Tuning a nanobody against nicotinamide-nucleotide amidase

The target is nicotinamide-nucleotide amidase from the bacterium Weissella soli. The site considered here spans helices, neighboring loops and a stretch of strand, mixing charged and hydrophobic side chains.

Target sequence: MATVSEVGELLIQKQQTITSAESLTAGLFASTLAEVSGISAALKGAFVTYSPEMKEALIGVPHILIQRHGVVSAQVAEAMARGAKYQTKADWAVSFTGVAGPDELEGQPAGTVFIAIIDDHDEVHIAQGHFAGNRQVVRQQSVQQALDELTNLLSKN

Starting nanobody: QWQLVESGGGLVQAGGSLRLSCTASGFKVRLFWTGWYRQTAGNEREWVAFILQAGGEDYADSVKGRFTISRDNAKNTVYLQMNSLKPEDTAVYYCATDGGPVPGGGFYWGQGTPVTVSS

A model of the two together, with the target as the first chain:
Amino acid sequence: MATVSEVGELLIQKQQTITSAESLTAGLFASTLAEVSGISAALKGAFVTYSPEMKEALIGVPHILIQRHGVVSAQVAEAMARGAKYQTKADWAVSFTGVAGPDELEGQPAGTVFIAIIDDHDEVHIAQGHFAGNRQVVRQQSVQQALDELTNLLSKN
Amino acid sequence: QWQLVESGGGLVQAGGSLRLSCTASGFKVRLFWTGWYRQTAGNEREWVAFILQAGGEDYADSVKGRFTISRDNAKNTVYLQMNSLKPEDTAVYYCATDGGPVPGGGFYWGQGTPVTVSS
């Protein structure tokens, strides 16, 4: 499992910046990154877009994507990361949208999470998690999966 | 600055076909979603189709099976192929993209290209 220090140090070493758009994680990804000494060189800021309306208003997620696909979708995850990247001019963007539970949402069971990463070449990478556990575990595992994916992408370049 | 320019509209008989083009400048169409909308006099713009960066497509129910969206990255252009046209398809057609420079500020829009379908 990747550590947040590995991700933060790679970004700082590469002189690259990162942002996030967080629904169910509600800022946990950005907060986790903030544990890294020197992270102000890389962390541009983050958006907490907890409601569908805030996904539209804060980072420009198109209304039609939410209407057609729901917020628990690869399509909305991609648009969230794109909006955050555009607003902050960061090199990397990560988004989280899904169902922390205990109830389902949009016919999706609790623990269903879409994670989008837009890399420094503007290519999109989508992951889907199916996490067991309570709300806090689902949020923590979502952040951990993003750290693992980021380490893989940052190490290849 | 980002710009979108539509072309290919005109007058066509019912049952006919047209291909609309939306050429972008200032950004690469392969990196953003692009959508087509249409507007009749006195009404709000209605969504017709979109294509996502990852290549997924979706269509309004009223055009599904008749319209096809596609993208040519080398020409930085998105197309709307409109077949089996009906008088109800008469509208000004707009392309739009969400590079969203302002939250809630909406899309970058082209100027529109009018399509008239005669019976």

All structures and binding effects here come from computation rather than measurement. Residues are numbered sequentially along each chain, not by an antibody scheme. Each trial mutates the baseline, the best design so far. Initially that is the starting nanobody, which has no reliably predicted position on the target.

The first trial is L31Q/G100Q, in binding loops CDR1 and CDR3, and its predicted outcome is no real change in binding. The binder's Gln31 hydrogen-bonds to target Asp122 and, through its backbone, to Arg82, while its Gln100 rests on target Tyr86. These plausible contacts bring no advantage, so the baseline stays.

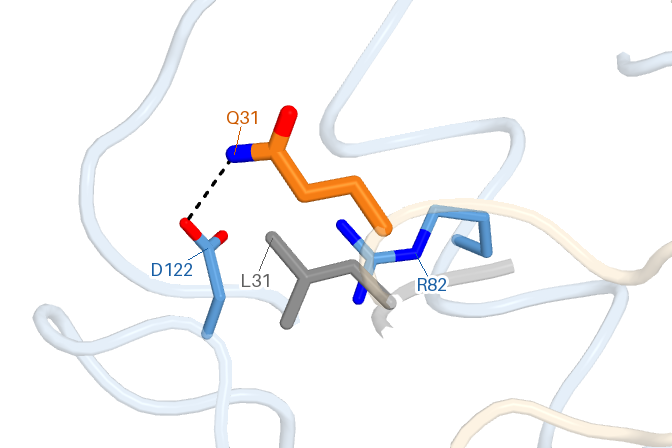
L31Q beside target Arg82 and Asp122, with the old side chain gray, the new one orange and target residues blue. Only one of the repeated predictions is pictured each time, with dashes for its possible hydrogen bonds; the description keeps to bonds found in a majority of the models.

For L52Y/Q53R, in CDR2, we'd expect weaker binding than the baseline's. Both side chains grow and one gains a positive charge, but without a dependable pose, contacts cannot explain the decline.

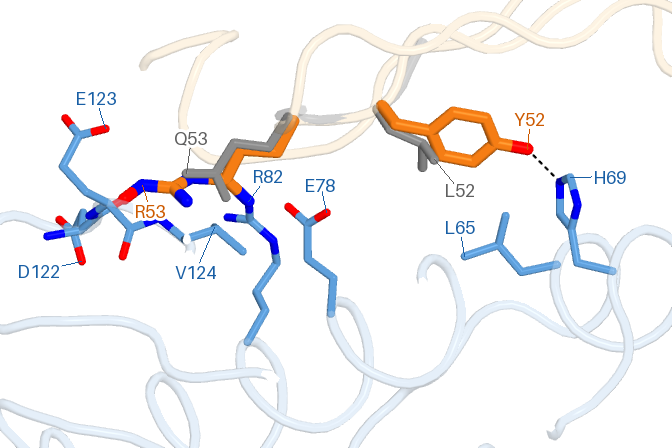
L52Y/Q53R with target residues including Leu65, Glu78 and Arg82.

Predicted binding under L31R is impaired. A hydrophobic CDR1 side chain becomes long and charged, but the nanobody's placement remains too uncertain to say why that hurts.

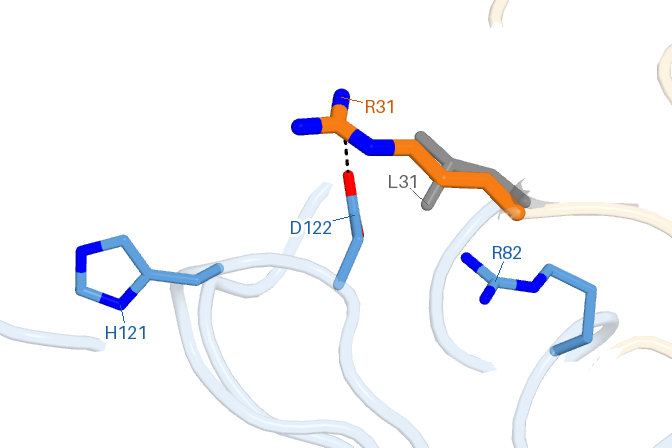
L31R with target Arg82, His121 and Asp122.

The computed outcome of A54Y/P101Y is a loss of binding. These mutations add aromatic rings to CDR2 and CDR3, yet no settled interface emerges to interpret.

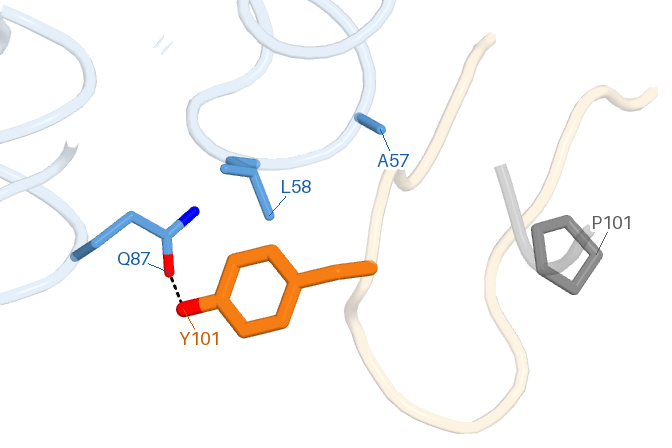
P101Y near target Ala57, Leu58 and Gln87, with the old binder overlaid on the new pose.

For P103I, we'd expect weaker binding than the baseline's. Replacing proline may loosen CDR3, though the unresolved pose leaves that a guess.

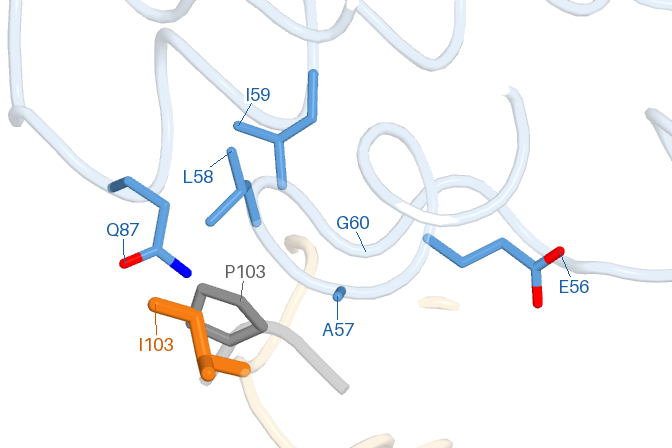
P103I with target Glu56 through Gly60 and Gln87.

Predicted binding under F32W is greatly improved. The nanobody now takes a well-defined pose, with Trp32 in CDR1 lying against target Arg82 and Tyr86. Tryptophan's broader ring system probably covers this pair better than phenylalanine can, and aromatic faces suit both arginine and tyrosine. F32W joins the baseline.

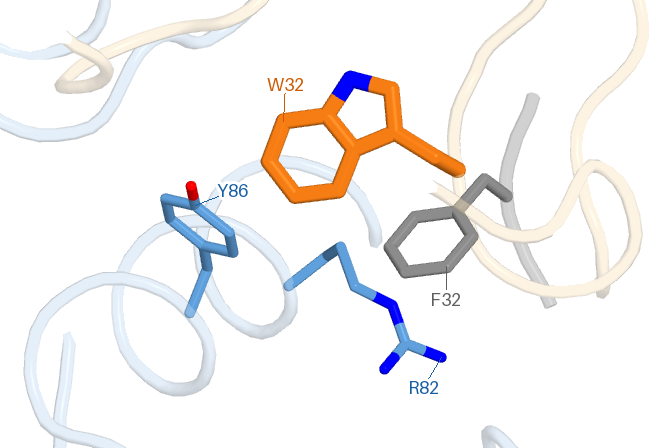
F32W with target Arg82 and Tyr86.

The modelled outcome of R30I/A54Y is a large loss of binding. The binder's Arg30 forms a salt bridge with target Glu123, whereas isoleucine finds no lasting partner. In CDR2, Tyr54 keeps alanine's contacts with target Glu78, Val124 and Ile126 and adds Ala74, but binder Leu31 stops packing against target Arg82. The missing salt bridge is a likely cause, though the tyrosine may contribute.

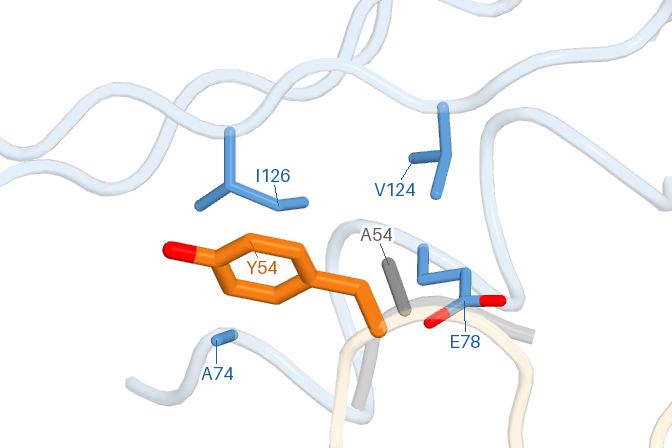
A54Y with target Ala74, Glu78, Val124 and Ile126.

For L31H/Q53P, we'd expect far weaker binding than the baseline's. The binder's His31 still touches target Asp122 but loses leucine's packing and backbone hydrogen bond with Arg82. Its Pro53 leans on target Arg82, giving up glutamine's hydrogen bonds to Glu78, Asp122 and Val124. Proline lacks a backbone NH and may distort CDR2, whose neighboring residues also lose contacts.

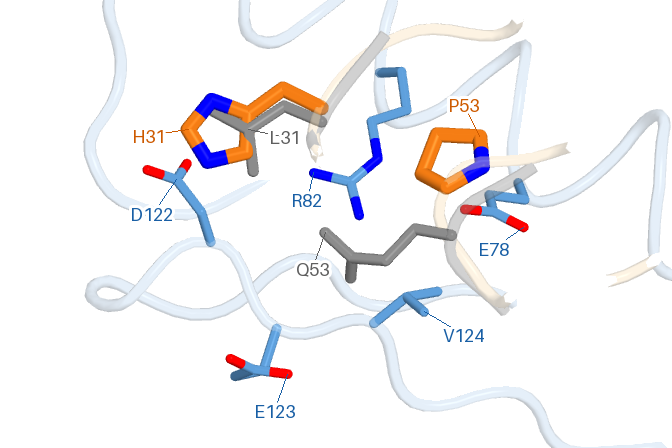
L31H/Q53P with target residues including Glu78, Arg82 and Asp122.

Computed binding under G55S/G100A is greatly improved. The binder's Ser55 keeps glycine's backbone hydrogen bond to target Glu78, adds bonds to Glu78 and the Ala74 backbone, and nestles against Gln75. Nearby, binder Gln53 trades its hydrogen bond to target Val124 for one to Arg82. In CDR3, Gly100 only grazes target Gly60, and alanine makes no steady contact here. The serine hydroxyl is the more visible explanation, but alanine could help by stiffening its loop. Both mutations carry forward.

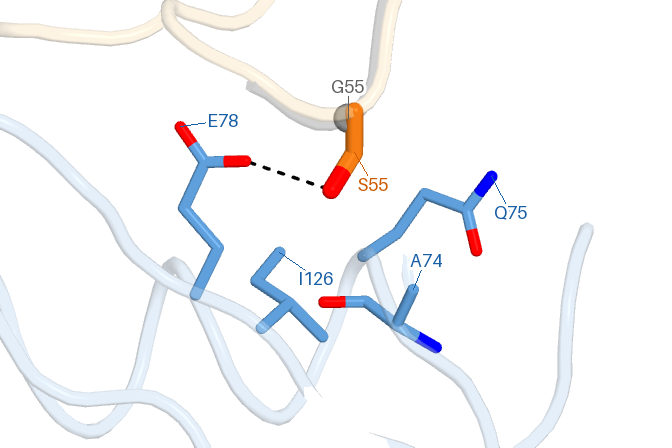
G55S with target Ala74, Gln75, Glu78 and Ile126.

The predicted outcome of L52R is a large loss of binding. The binder's Leu52 sits against target Leu65, Gln75 and Glu78. Arginine gains a salt bridge to Glu78 and reaches Ala79 but leaves Gln75, while binder Ser55 loses its bond to target Ala74. A compact hydrophobic fit seems to matter more here than pairing charges.

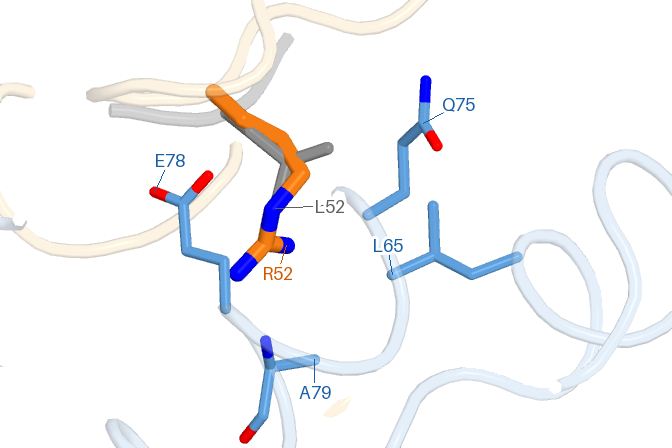
L52R with target Leu65, Gln75, Glu78 and Ala79.

For R30Y/S55K, we'd expect much weaker binding than the baseline's. The binder's Tyr30 merely brushes the target, and the salt bridge to target Glu123 disappears. Its Lys55 lies against target Ala74 and Gln75 without serine's hydrogen bonds, and forms no salt bridge with Glu78. The CDR1 contacts with target Arg82 also rearrange. Either mutation could be responsible.

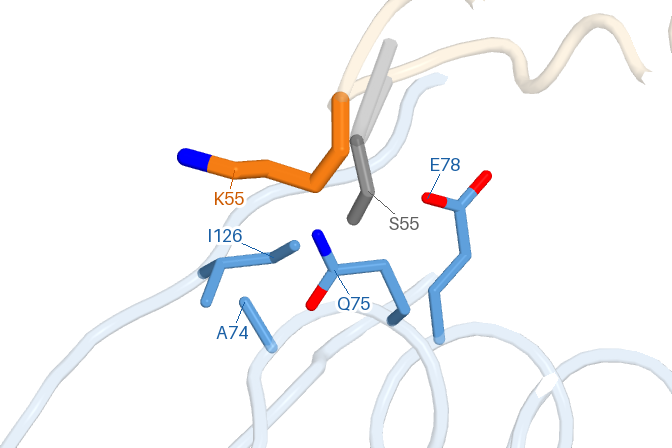
S55K with target Ala74, Gln75, Glu78 and Ile126.

Modelled binding under D58E/P101G is severely impaired. The binder's Asp58 makes a salt bridge with target Arg68 and a hydrogen bond to His69. The longer glutamate bonds to His69 and Gln75 but misses Arg68, suggesting that reach matters as well as charge. In CDR3, glycine reduces Pro101's packing against target Tyr86 to a glancing touch, so the blame may be shared.

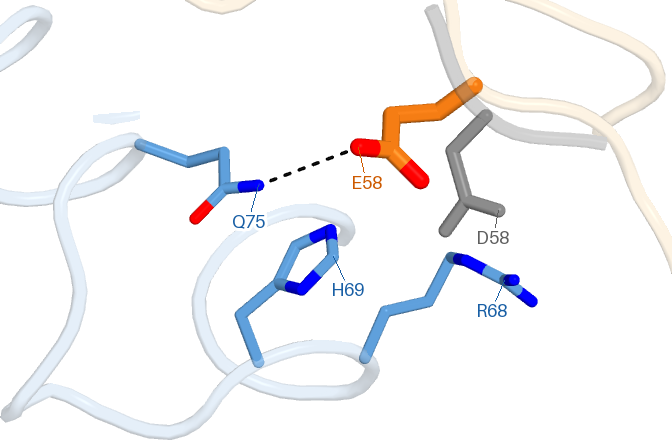
D58E with target Arg68, His69 and Gln75.

The expected outcome of W32D/Q53K is a large loss of binding. The binder's Asp32 pairs with target Arg82 and its Lys53 with target Asp122, but each also sits near the other's partner, a like charge. Tryptophan's packing against target Tyr86 vanishes, as does binder Arg30's bridge to target Glu123. On this patch of mixed charge, repulsion and lost packing probably outweigh the new salt bridges.

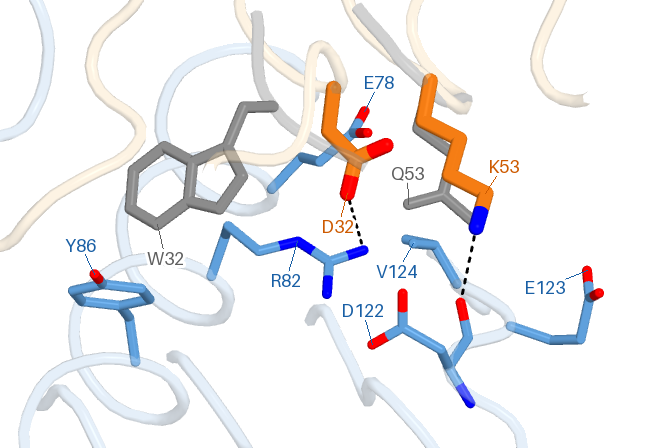
W32D/Q53K with target residues including Arg82, Tyr86 and Asp122.

For F50S/D98S, we'd expect stronger binding than the baseline's. In CDR2, Ser50 gives up phenylalanine's contacts with target Ile64 and Leu65. In CDR3, Ser98 stays against target Pro62, as aspartate does, and adds a hydrogen bond to the Gly60 backbone. Binder Phe107 also reaches target Pro62, although binder Ser55 releases target Ala74. A neutral hydroxyl may suit this target loop better than a carboxylate, but neither mutation is tested alone. Both enter the baseline.

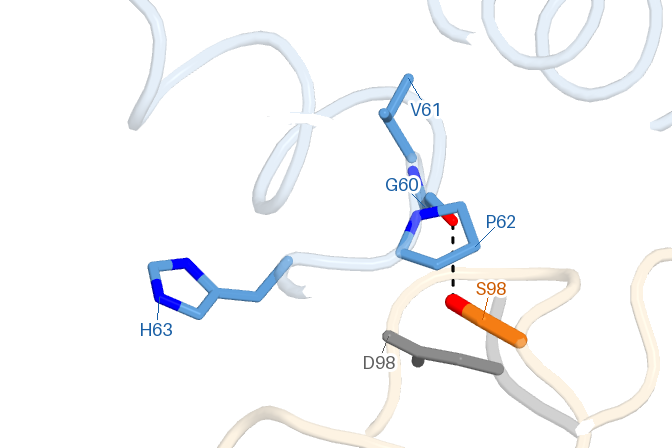
D98S with target Gly60, Val61, Pro62 and His63.

Predicted binding under R30S/S55D is sharply impaired. Neither new residue holds a contact, so the binder loses Arg30's bridge to target Glu123 and Ser55's hydrogen bonds to target Glu78. Serine is probably too short to replace arginine, and aspartate may be repelled by Glu78.

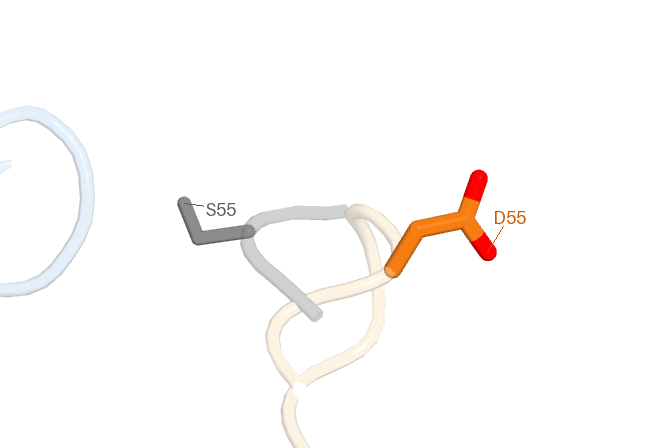
S55D with the old binder overlaid on the new pose and no target residue close enough to draw.

The computed outcome of L52W/S98Y is a large loss of binding. The binder's Trp52 reaches target Pro62 and Ala79 but leaves Gln75, while its Tyr98 spreads over target Gly60 through Pro62 without serine's hydrogen bond. Binder Gln53 loses its backbone bond to target Glu78, and binder Phe107 leaves target Pro62. The added bulk may displace well-fitted neighbors.

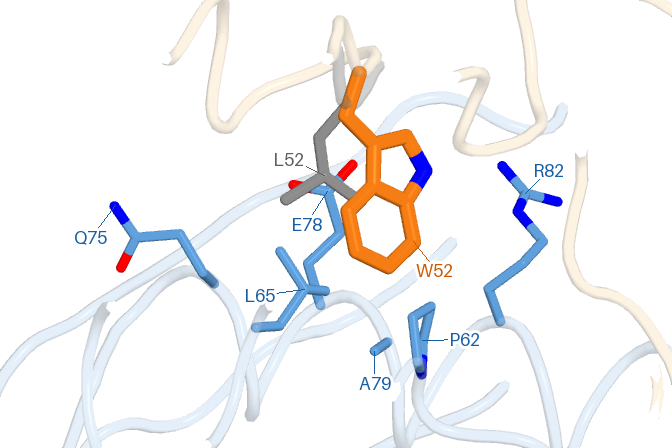
L52W with target residues including Pro62, Leu65, Gln75 and Glu78.

The best design overall is F32W/F50S/G55S/D98S/G100A, with a confidently modelled interface and far better predicted binding than the start.

Its sequence: QWQLVESGGGLVQAGGSLRLSCTASGFKVRLWWTGWYRQTAGNEREWVASILQASGEDYADSVKGRFTISRDNAKNTVYLQMNSLKPEDTAVYYCATSGAPVPGGGFYWGQGTPVTVSS

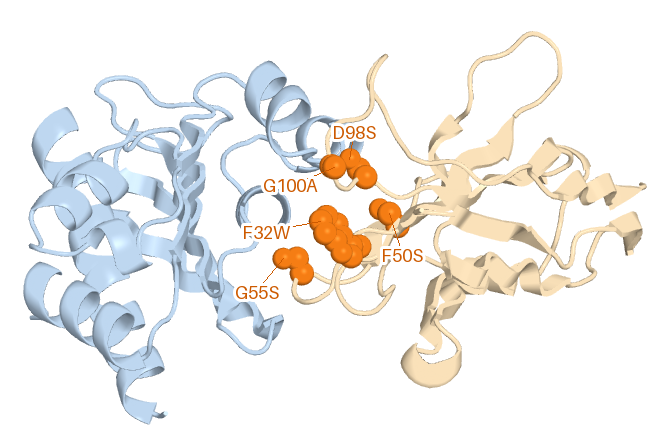
The whole final complex, with the target pale blue, the binder pale orange and side chains that differ from the start as orange spheres.

For this target, the predictions favor a broad aromatic ring at binder position 32, against target Arg82 and Tyr86. Beside it, the binder's Leu31 packs against target Arg82 and Asp122, and its Arg30 pairs with target Glu123. Every variant replacing that arginine fares much worse, although each also carries another mutation.

In CDR2, they favor a moderately sized hydrophobic Leu52, a neutral hydrogen-bonding Gln53, and small residues at 54 and 55, with backbone groups and the Ser55 hydroxyl engaging target Glu78. The binder's short, acidic Asp58 suits target Arg68 and His69. In CDR3, a small polar Ser98, introduced alongside Ser50, meets target Gly60 and Pro62. The binder's Trp33 and Trp47 cover the hydrophobic patch around target Ile64, though neither is varied.

The predictions argue against charge or extra bulk at binder position 52, charged residues at 32, 53 and 55, and proline at 53. Most of that evidence comes from paired mutations, but it suggests that a new salt bridge or a larger side chain rarely pays here when it disturbs the surrounding packing and hydrogen bonds.